# Swaps in an antibody Fv against a response regulator

The target is a response regulator from an Acidimicrobiia bacterium.

Target sequence: MEAADQSLMNAAPLVLVIEDSPVVQHLLRATLTPMGVGLLFAGDGETGLELARAHVPEVITLDIGLPGINGWGVLAEVRSAPATAGIGVIVLTAHVQKSMEIAAVEGGADGFITKPFRPQDLRAEVGGLLDRRSVFAPIS

Starting heavy (HC) and light (LC) chains, each numbered sequentially: VH: QVQLQQSGADLVRPGASVKLSCTASGFKVRDYFIHWVKQRPEQGLEWIGRIMTEFGLLKYAPKFQDKATLTADTSSNTAYLQLSSLTSEDTAVYYCGRLYPEASWGQGTTLTVSS VL: DIVMTQSQKLMSTSVGDRVSITCKASQIIYDNVAWYQQKPGQSPKPLIYLASKRHTGVPDRFTGSGSGTDFTLTINNVQSDDLADYFCLQERSVQRTFGAGTKLELK

A model of the two together, with the target as the first chain:
Amino acid sequence: MEAADQSLMNAAPLVLVIEDSPVVQHLLRATLTPMGVGLLFAGDGETGLELARAHVPEVITLDIGLPGINGWGVLAEVRSAPATAGIGVIVLTAHVQKSMEIAAVEGGADGFITKPFRPQDLRAEVGGLLDRRSVFAPIS
Amino acid sequence: QVQLQQSGADLVRPGASVKLSCTASGFKVRDYFIHWVKQRPEQGLEWIGRIMTEFGLLKYAPKFQDKATLTADTSSNTAYLQLSSLTSEDTAVYYCGRLYPEASWGQGTTLTVSS
Amino acid sequence: DIVMTQSQKLMSTSVGDRVSITCKASQIIYDNVAWYQQKPGQSPKPLIYLASKRHTGVPDRFTGSGSGTDFTLTINNVQSDDLADYFCLQERSVQRTFGAGTKLELK
């Protein structure tokens, strides 16, 4: 195996969490850490977009209720740029309205989870997207 | 049961504006995206944009950014496509559609721009 | 923009045949592809969504396959009513883009 190939094999899959609530960030860290993924956190949409562009994570968990550039704007920006358009996006929301699901799906989200969520459900969604990308299998 | 009824064929002069309508039944336009598409015989289907008023979500394709204006009136359950500064290139059939959860298209409106 | 390419503009077939129509995306769109049928003077009729799922009322002789960038609509046991234009639509990005279409006609 060539040295460049070995360095690629050492990289853990990367998940970016875009969430303004420190409490929810802590919950997401506790939920996702057992999966063996690398984690990045952004407290707002602009920071989230900067990290998405810089690191091109395999998955983004996106809280739609962000201050500033709202979560719909973040989703649209991720999908409009070729470099980030392939990133898996799971939308998290406190609302169960049909219109929220429609906005997420037609905005290009790959998953939609309402808060509060069970940790196993979030892991299943993240793991499913990682498996679809052939980079990581979920650890239950 | 889900239906989109579009306004009838229209003949307009170059330089004018026109407003095409798309009235929904079986769902509320406020809560869904209504998409608009232009079709010319030799140029296929071109996406113009989409609107959902519930969250103020509105997007245009770059080609139509200065040509089209999308609006909706929730009281009449009707979406609108306004086209400005009409030229012969705007002669086409225009469709409205709801693409999710199941796709449903209006019957199309033929617009002819002619002197 | 995500470009959807249907390399064949016209395909000739016979009733009872199996036909495959292809569509290639300019970037990975996973399974975010829909297929449409259109006959002259009619609005587009949805056939397939999410690359492989049939729309309500679509016969099972229409199947969709593929993921990533390469997608195929297959029509088994072609009938005269299936002679139409067929086009793909990507739904990965907010800005939707269509393939230019493939016309299916009788030999």

All structures and binding effects described here come from a prediction model, not from experiments.

## HC F55S and LC Y30H

Problem: HC F55 rests against target S99, M100 and A103, while LC Y30 hydrogen-bonds to target G86 and R133. How do serine and histidine fare?

Solution: Predicted binding is far weaker, with no reliable pose. Lost packing may contribute, but the swaps cannot be judged separately.

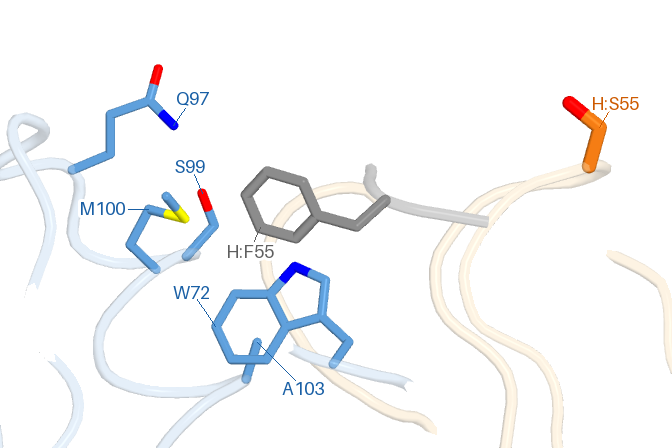
HC F55S overlaid on the earlier pose, old side chain gray and new orange, with target S99, M100 and A103 in blue. In every panel, a dashed line is a polar contact in that particular model; the text goes by what most predictions agree on, which may be fewer bonds.

## LC R92L

Problem: LC R92 lies near target R79, salt-bridges target D110 and hydrogen-bonds to the target backbone at A85, G86 and I87. What does leucine do?

Solution: Predicted affinity decreases. Leucine only grazes target R79 and A85. Arginine's polar bonds apparently outweigh any repulsion from the neighboring positive charge.

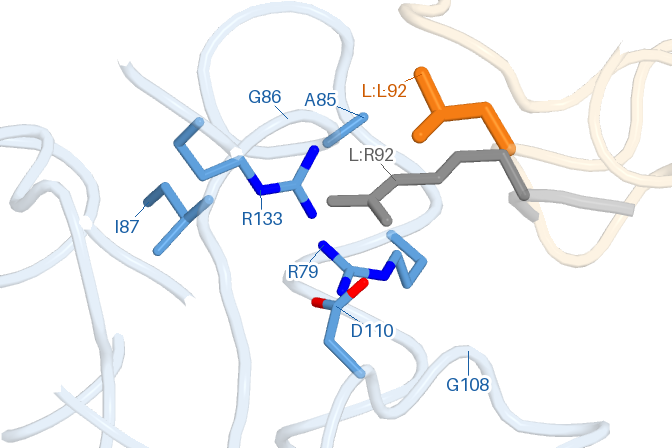
LC R92L with target R79, A85, G86, I87 and D110.

## HC L57F and LC V94Y

Problem: HC L57 touches target W72, and LC V94 touches target A76 and G107. What if both become aromatic?

Solution: The mutant is predicted to be damaging. Both positions keep their partners and HC F57 adds target A103, so contacts do not explain the loss.

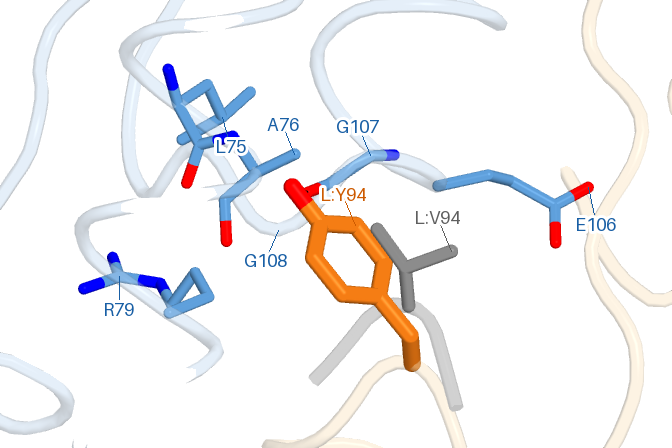
LC V94Y with target A76 and G107.

## HC E54D

Problem: HC E54 only brushes target Q97 and S99. What follows from shortening it by one carbon?

Solution: Predicted affinity decreases sharply, and the model cannot place the antibody confidently. Glutamate's reach may matter, though such faint contacts hardly explain the drop.

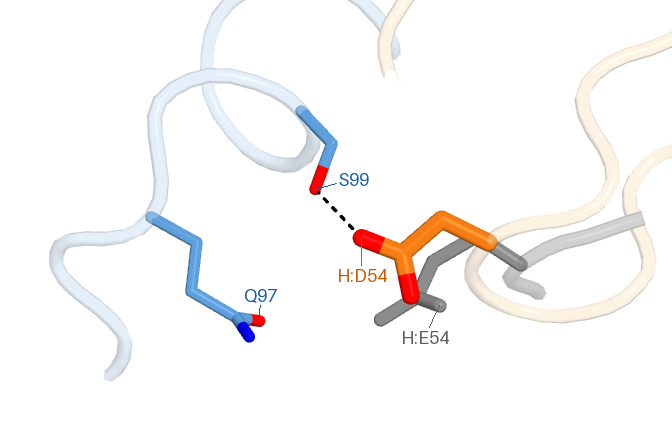
HC E54D with target Q97 and S99.

## HC F55M and LC S93Y

Problem: HC F55 covers target S99, M100 and A103, and LC S93 meets target R79. How do methionine and tyrosine compare?

Solution: By the model, this mutant is much less likely to bind. Without a dependable pose, the cause stays unclear.

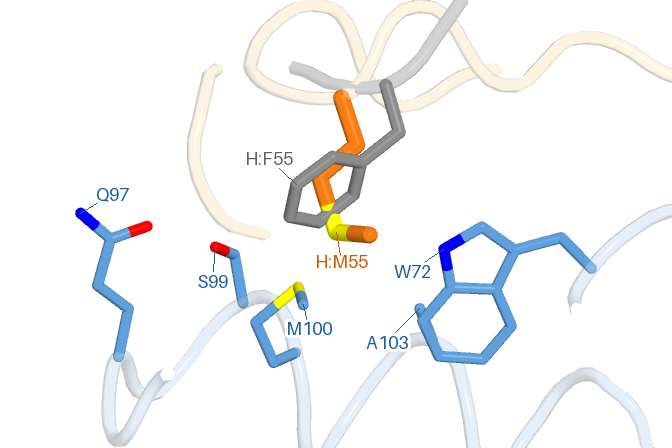
HC F55M with target S99, M100 and A103.

## LC Q27V

Problem: LC Q27 skims target P82 and A85. What does valine change?

Solution: The swap is predicted to be tolerated, leaving the start as the running best. Valine settles against target P82, a loop contact that seems to add little.

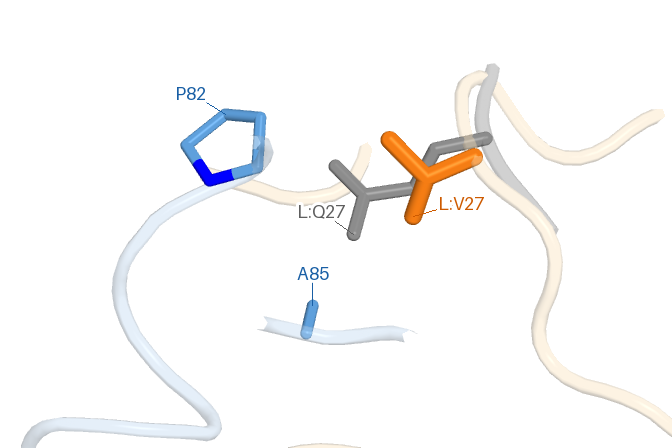
LC Q27V with target P82 and A85.

## HC F55L

Problem: The HC F55 ring lies on target S99, M100 and A103, along a helix. What happens with leucine?

Solution: Predicted binding is stronger, and this mutant becomes the running best. Leucine contacts target W72, S99 and M100, while HC E54 now presses against target S99. A smaller hydrophobic side chain may let this loop, CDR-H2, sit more snugly.

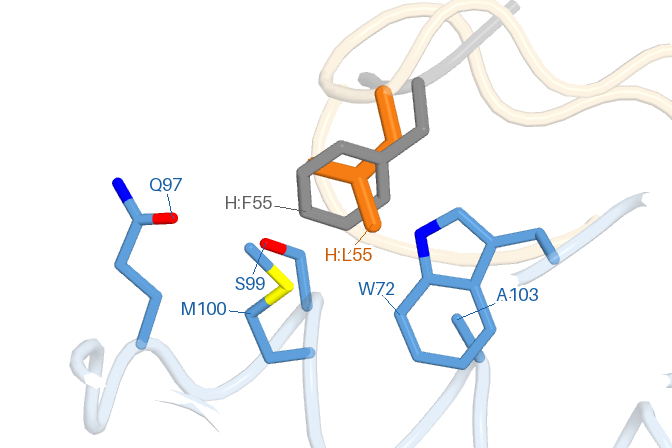
HC F55L with target W72, S99, M100 and A103.

## HC H35R and LC I28M

Problem: HC H35 hydrogen-bonds to target E106, and LC I28 has no lasting contact. What do arginine and methionine bring?

Solution: Predicted affinity decreases, although HC R35 salt-bridges target E106 and HC Y32 reaches target K98. Arginine may be too bulky here, but methionine could also be responsible.

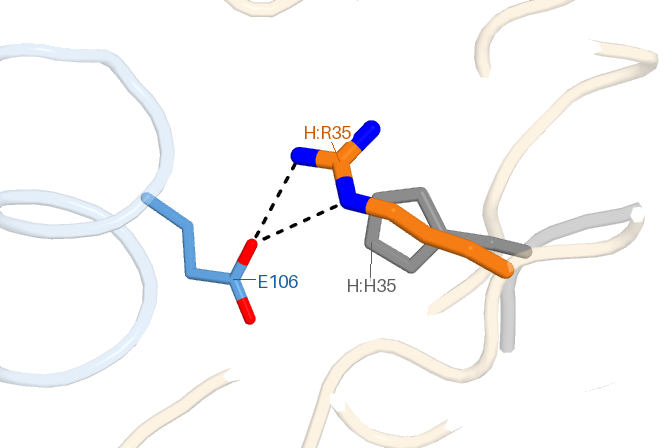
HC H35R with target E106.

## HC L99I and LC V94T

Problem: HC L99 grazes target E106, and LC V94 sits against target G107. How do isoleucine and threonine perform?

Solution: The pair is predicted to be damaging. Both touch the target only lightly. Looser packing at target G107 may contribute, but new polar bonds elsewhere, including LC D31 to target R132, leave the explanation uncertain.

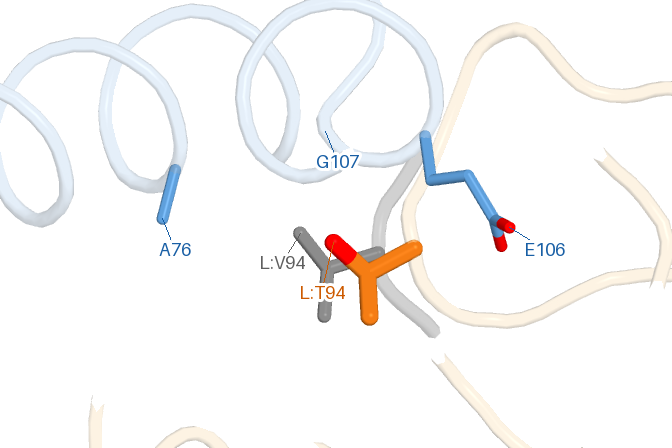
LC V94T with target A76, E106 and G107.

## HC Y100H and LC Y30K

Problem: HC Y100 hydrogen-bonds to target E101 and covers target I102, V105 and E106. LC Y30 bonds to the target G86 backbone and touches target R132 and F136. What if they become histidine and lysine?

Solution: Predicted binding is about unchanged, so the running best stands. Histidine retains target V105 and E106, and lysine salt-bridges target D110, perhaps offsetting the lost contacts.

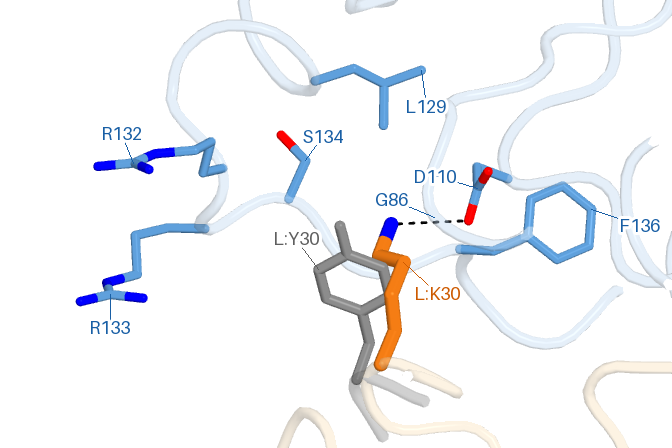
LC Y30K with target G86, D110, R132 and F136.

## HC L55V and LC I28F

Problem: HC L55 contacts target W72, S99 and M100, while LC I28 lacks a regular partner. What comes of valine and phenylalanine?

Solution: Predicted binding is much weaker, and no trustworthy pose emerges. Valine may be too short, or phenylalanine too large.

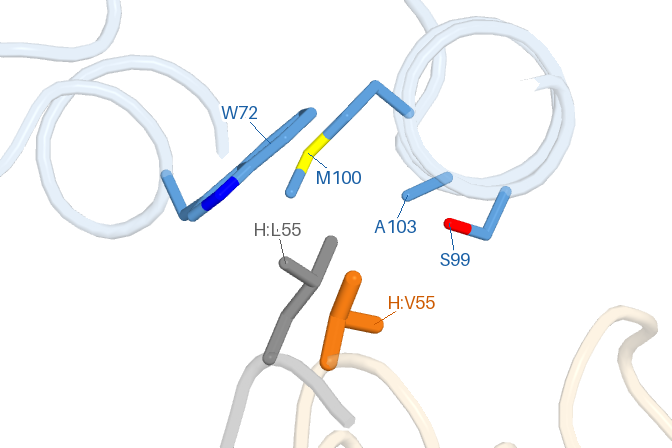
HC L55V with target W72, S99 and M100.

## HC D31E and LC R96K

Problem: HC D31 brushes target S99 and I102. LC R96 holds target E106 by a salt bridge and a backbone hydrogen bond. What do these charge-preserving swaps do?

Solution: Predicted affinity increases, and both join the running best. HC E31 salt-bridges target K98, while LC K96 keeps only the backbone bond. HC Y32 also meets target K98, and HC E54 hydrogen-bonds to target S99. Glutamate's extra length plausibly helps, though neither swap is tested alone.

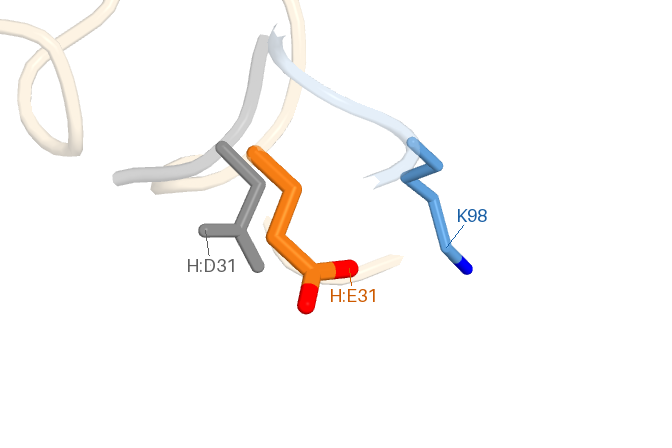
HC D31E with target K98.

## HC L55I and HC L57I

Problem: HC L55 now rests on target S99 and M100, and HC L57 on target W72. How does isoleucine serve at both?

Solution: The model finds this mutant less likely to bind. Both keep their partners, so contacts give no clear reason. Branching nearer the backbone may fit less well.

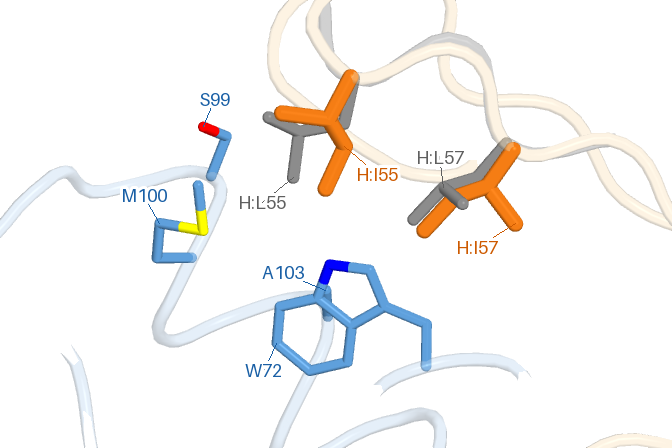
HC L55I and HC L57I with target W72, S99 and M100.

## LC I29V, LC N32R and LC V94A

Problem: LC I29 and LC N32 make no persistent contact, and LC V94 touches target G107. What results from valine, arginine and alanine?

Solution: The trio is predicted to be advantageous and enters the running best. LC R32 hydrogen-bonds to the target backbone at V105 and A109, LC V29 stays unengaged, and LC A94 skims target E106 and G107. Arginine probably suits the carbonyls near this helix end, but its contribution is not isolated.

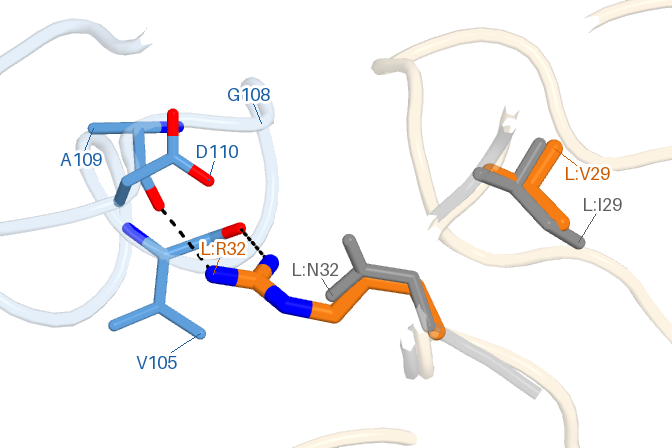
LC N32R and LC I29V with target V105 and A109.

## HC Y100P and LC R32Q

Problem: HC Y100 lies across target I102, V105 and E106, and LC R32 bonds to target V105 and A109. What about proline and glutamine?

Solution: Predicted affinity decreases greatly. Proline makes no stable contact, and glutamine only brushes the target. Losing helix packing and backbone bonds together is the likely cause.

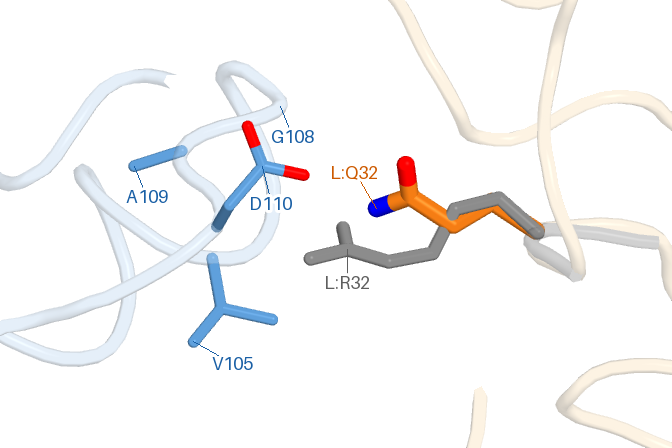
LC R32Q with target V105, G108, A109 and D110.

## HC L57W and LC R32Y

Problem: HC L57 meets target W72, and LC R32 engages the target backbone. How do tryptophan and tyrosine fare?

Solution: The mutant is predicted to be severely damaging, with no convincing pose. The rings may crowd the interface, and tyrosine is unlikely to reproduce arginine's bonds.

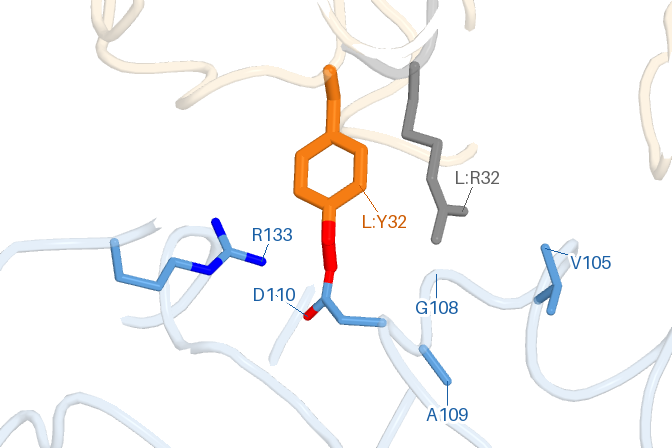
LC R32Y with target V105, A109 and D110.

## What the target wants

The overall best carries HC D31E and F55L with LC I29V, N32R, V94A and R96K. Its predicted binding is far stronger than the start's.

Final sequence: VH: QVQLQQSGADLVRPGASVKLSCTASGFKVREYFIHWVKQRPEQGLEWIGRIMTELGLLKYAPKFQDKATLTADTSSNTAYLQLSSLTSEDTAVYYCGRLYPEASWGQGTTLTVSS VL: DIVMTQSQKLMSTSVGDRVSITCKASQIVYDRVAWYQQKPGQSPKPLIYLASKRHTGVPDRFTGSGSGTDFTLTINNVQSDDLADYFCLQERSAQKTFGAGTKLELK

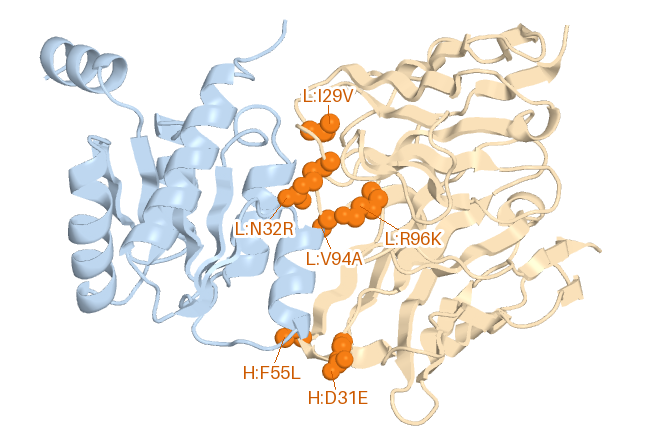
The final complex, target pale blue and binder pale orange, with changed side chains as orange spheres.

Along the target helix from K98 to G107, the predictions favor glutamates at HC 31 and 54, aromatic packing from HC Y32, F33 and Y100, and hydrogen bonds from HC H35 and LC K96 to target E106. They favor leucine at HC 55, against target S99 and M100, and at HC 57, against target W72. Arginines at LC 32 and 92 suit the exposed target backbone, the latter also pairing with target D110.

The predictions argue against shortening HC E54 or replacing LC R92 with leucine. Less certainly, because the swaps come in pairs, they disfavor valine or isoleucine at HC 55, rings at HC 57, arginine at HC 35, proline at HC 100 and the loss of LC R32.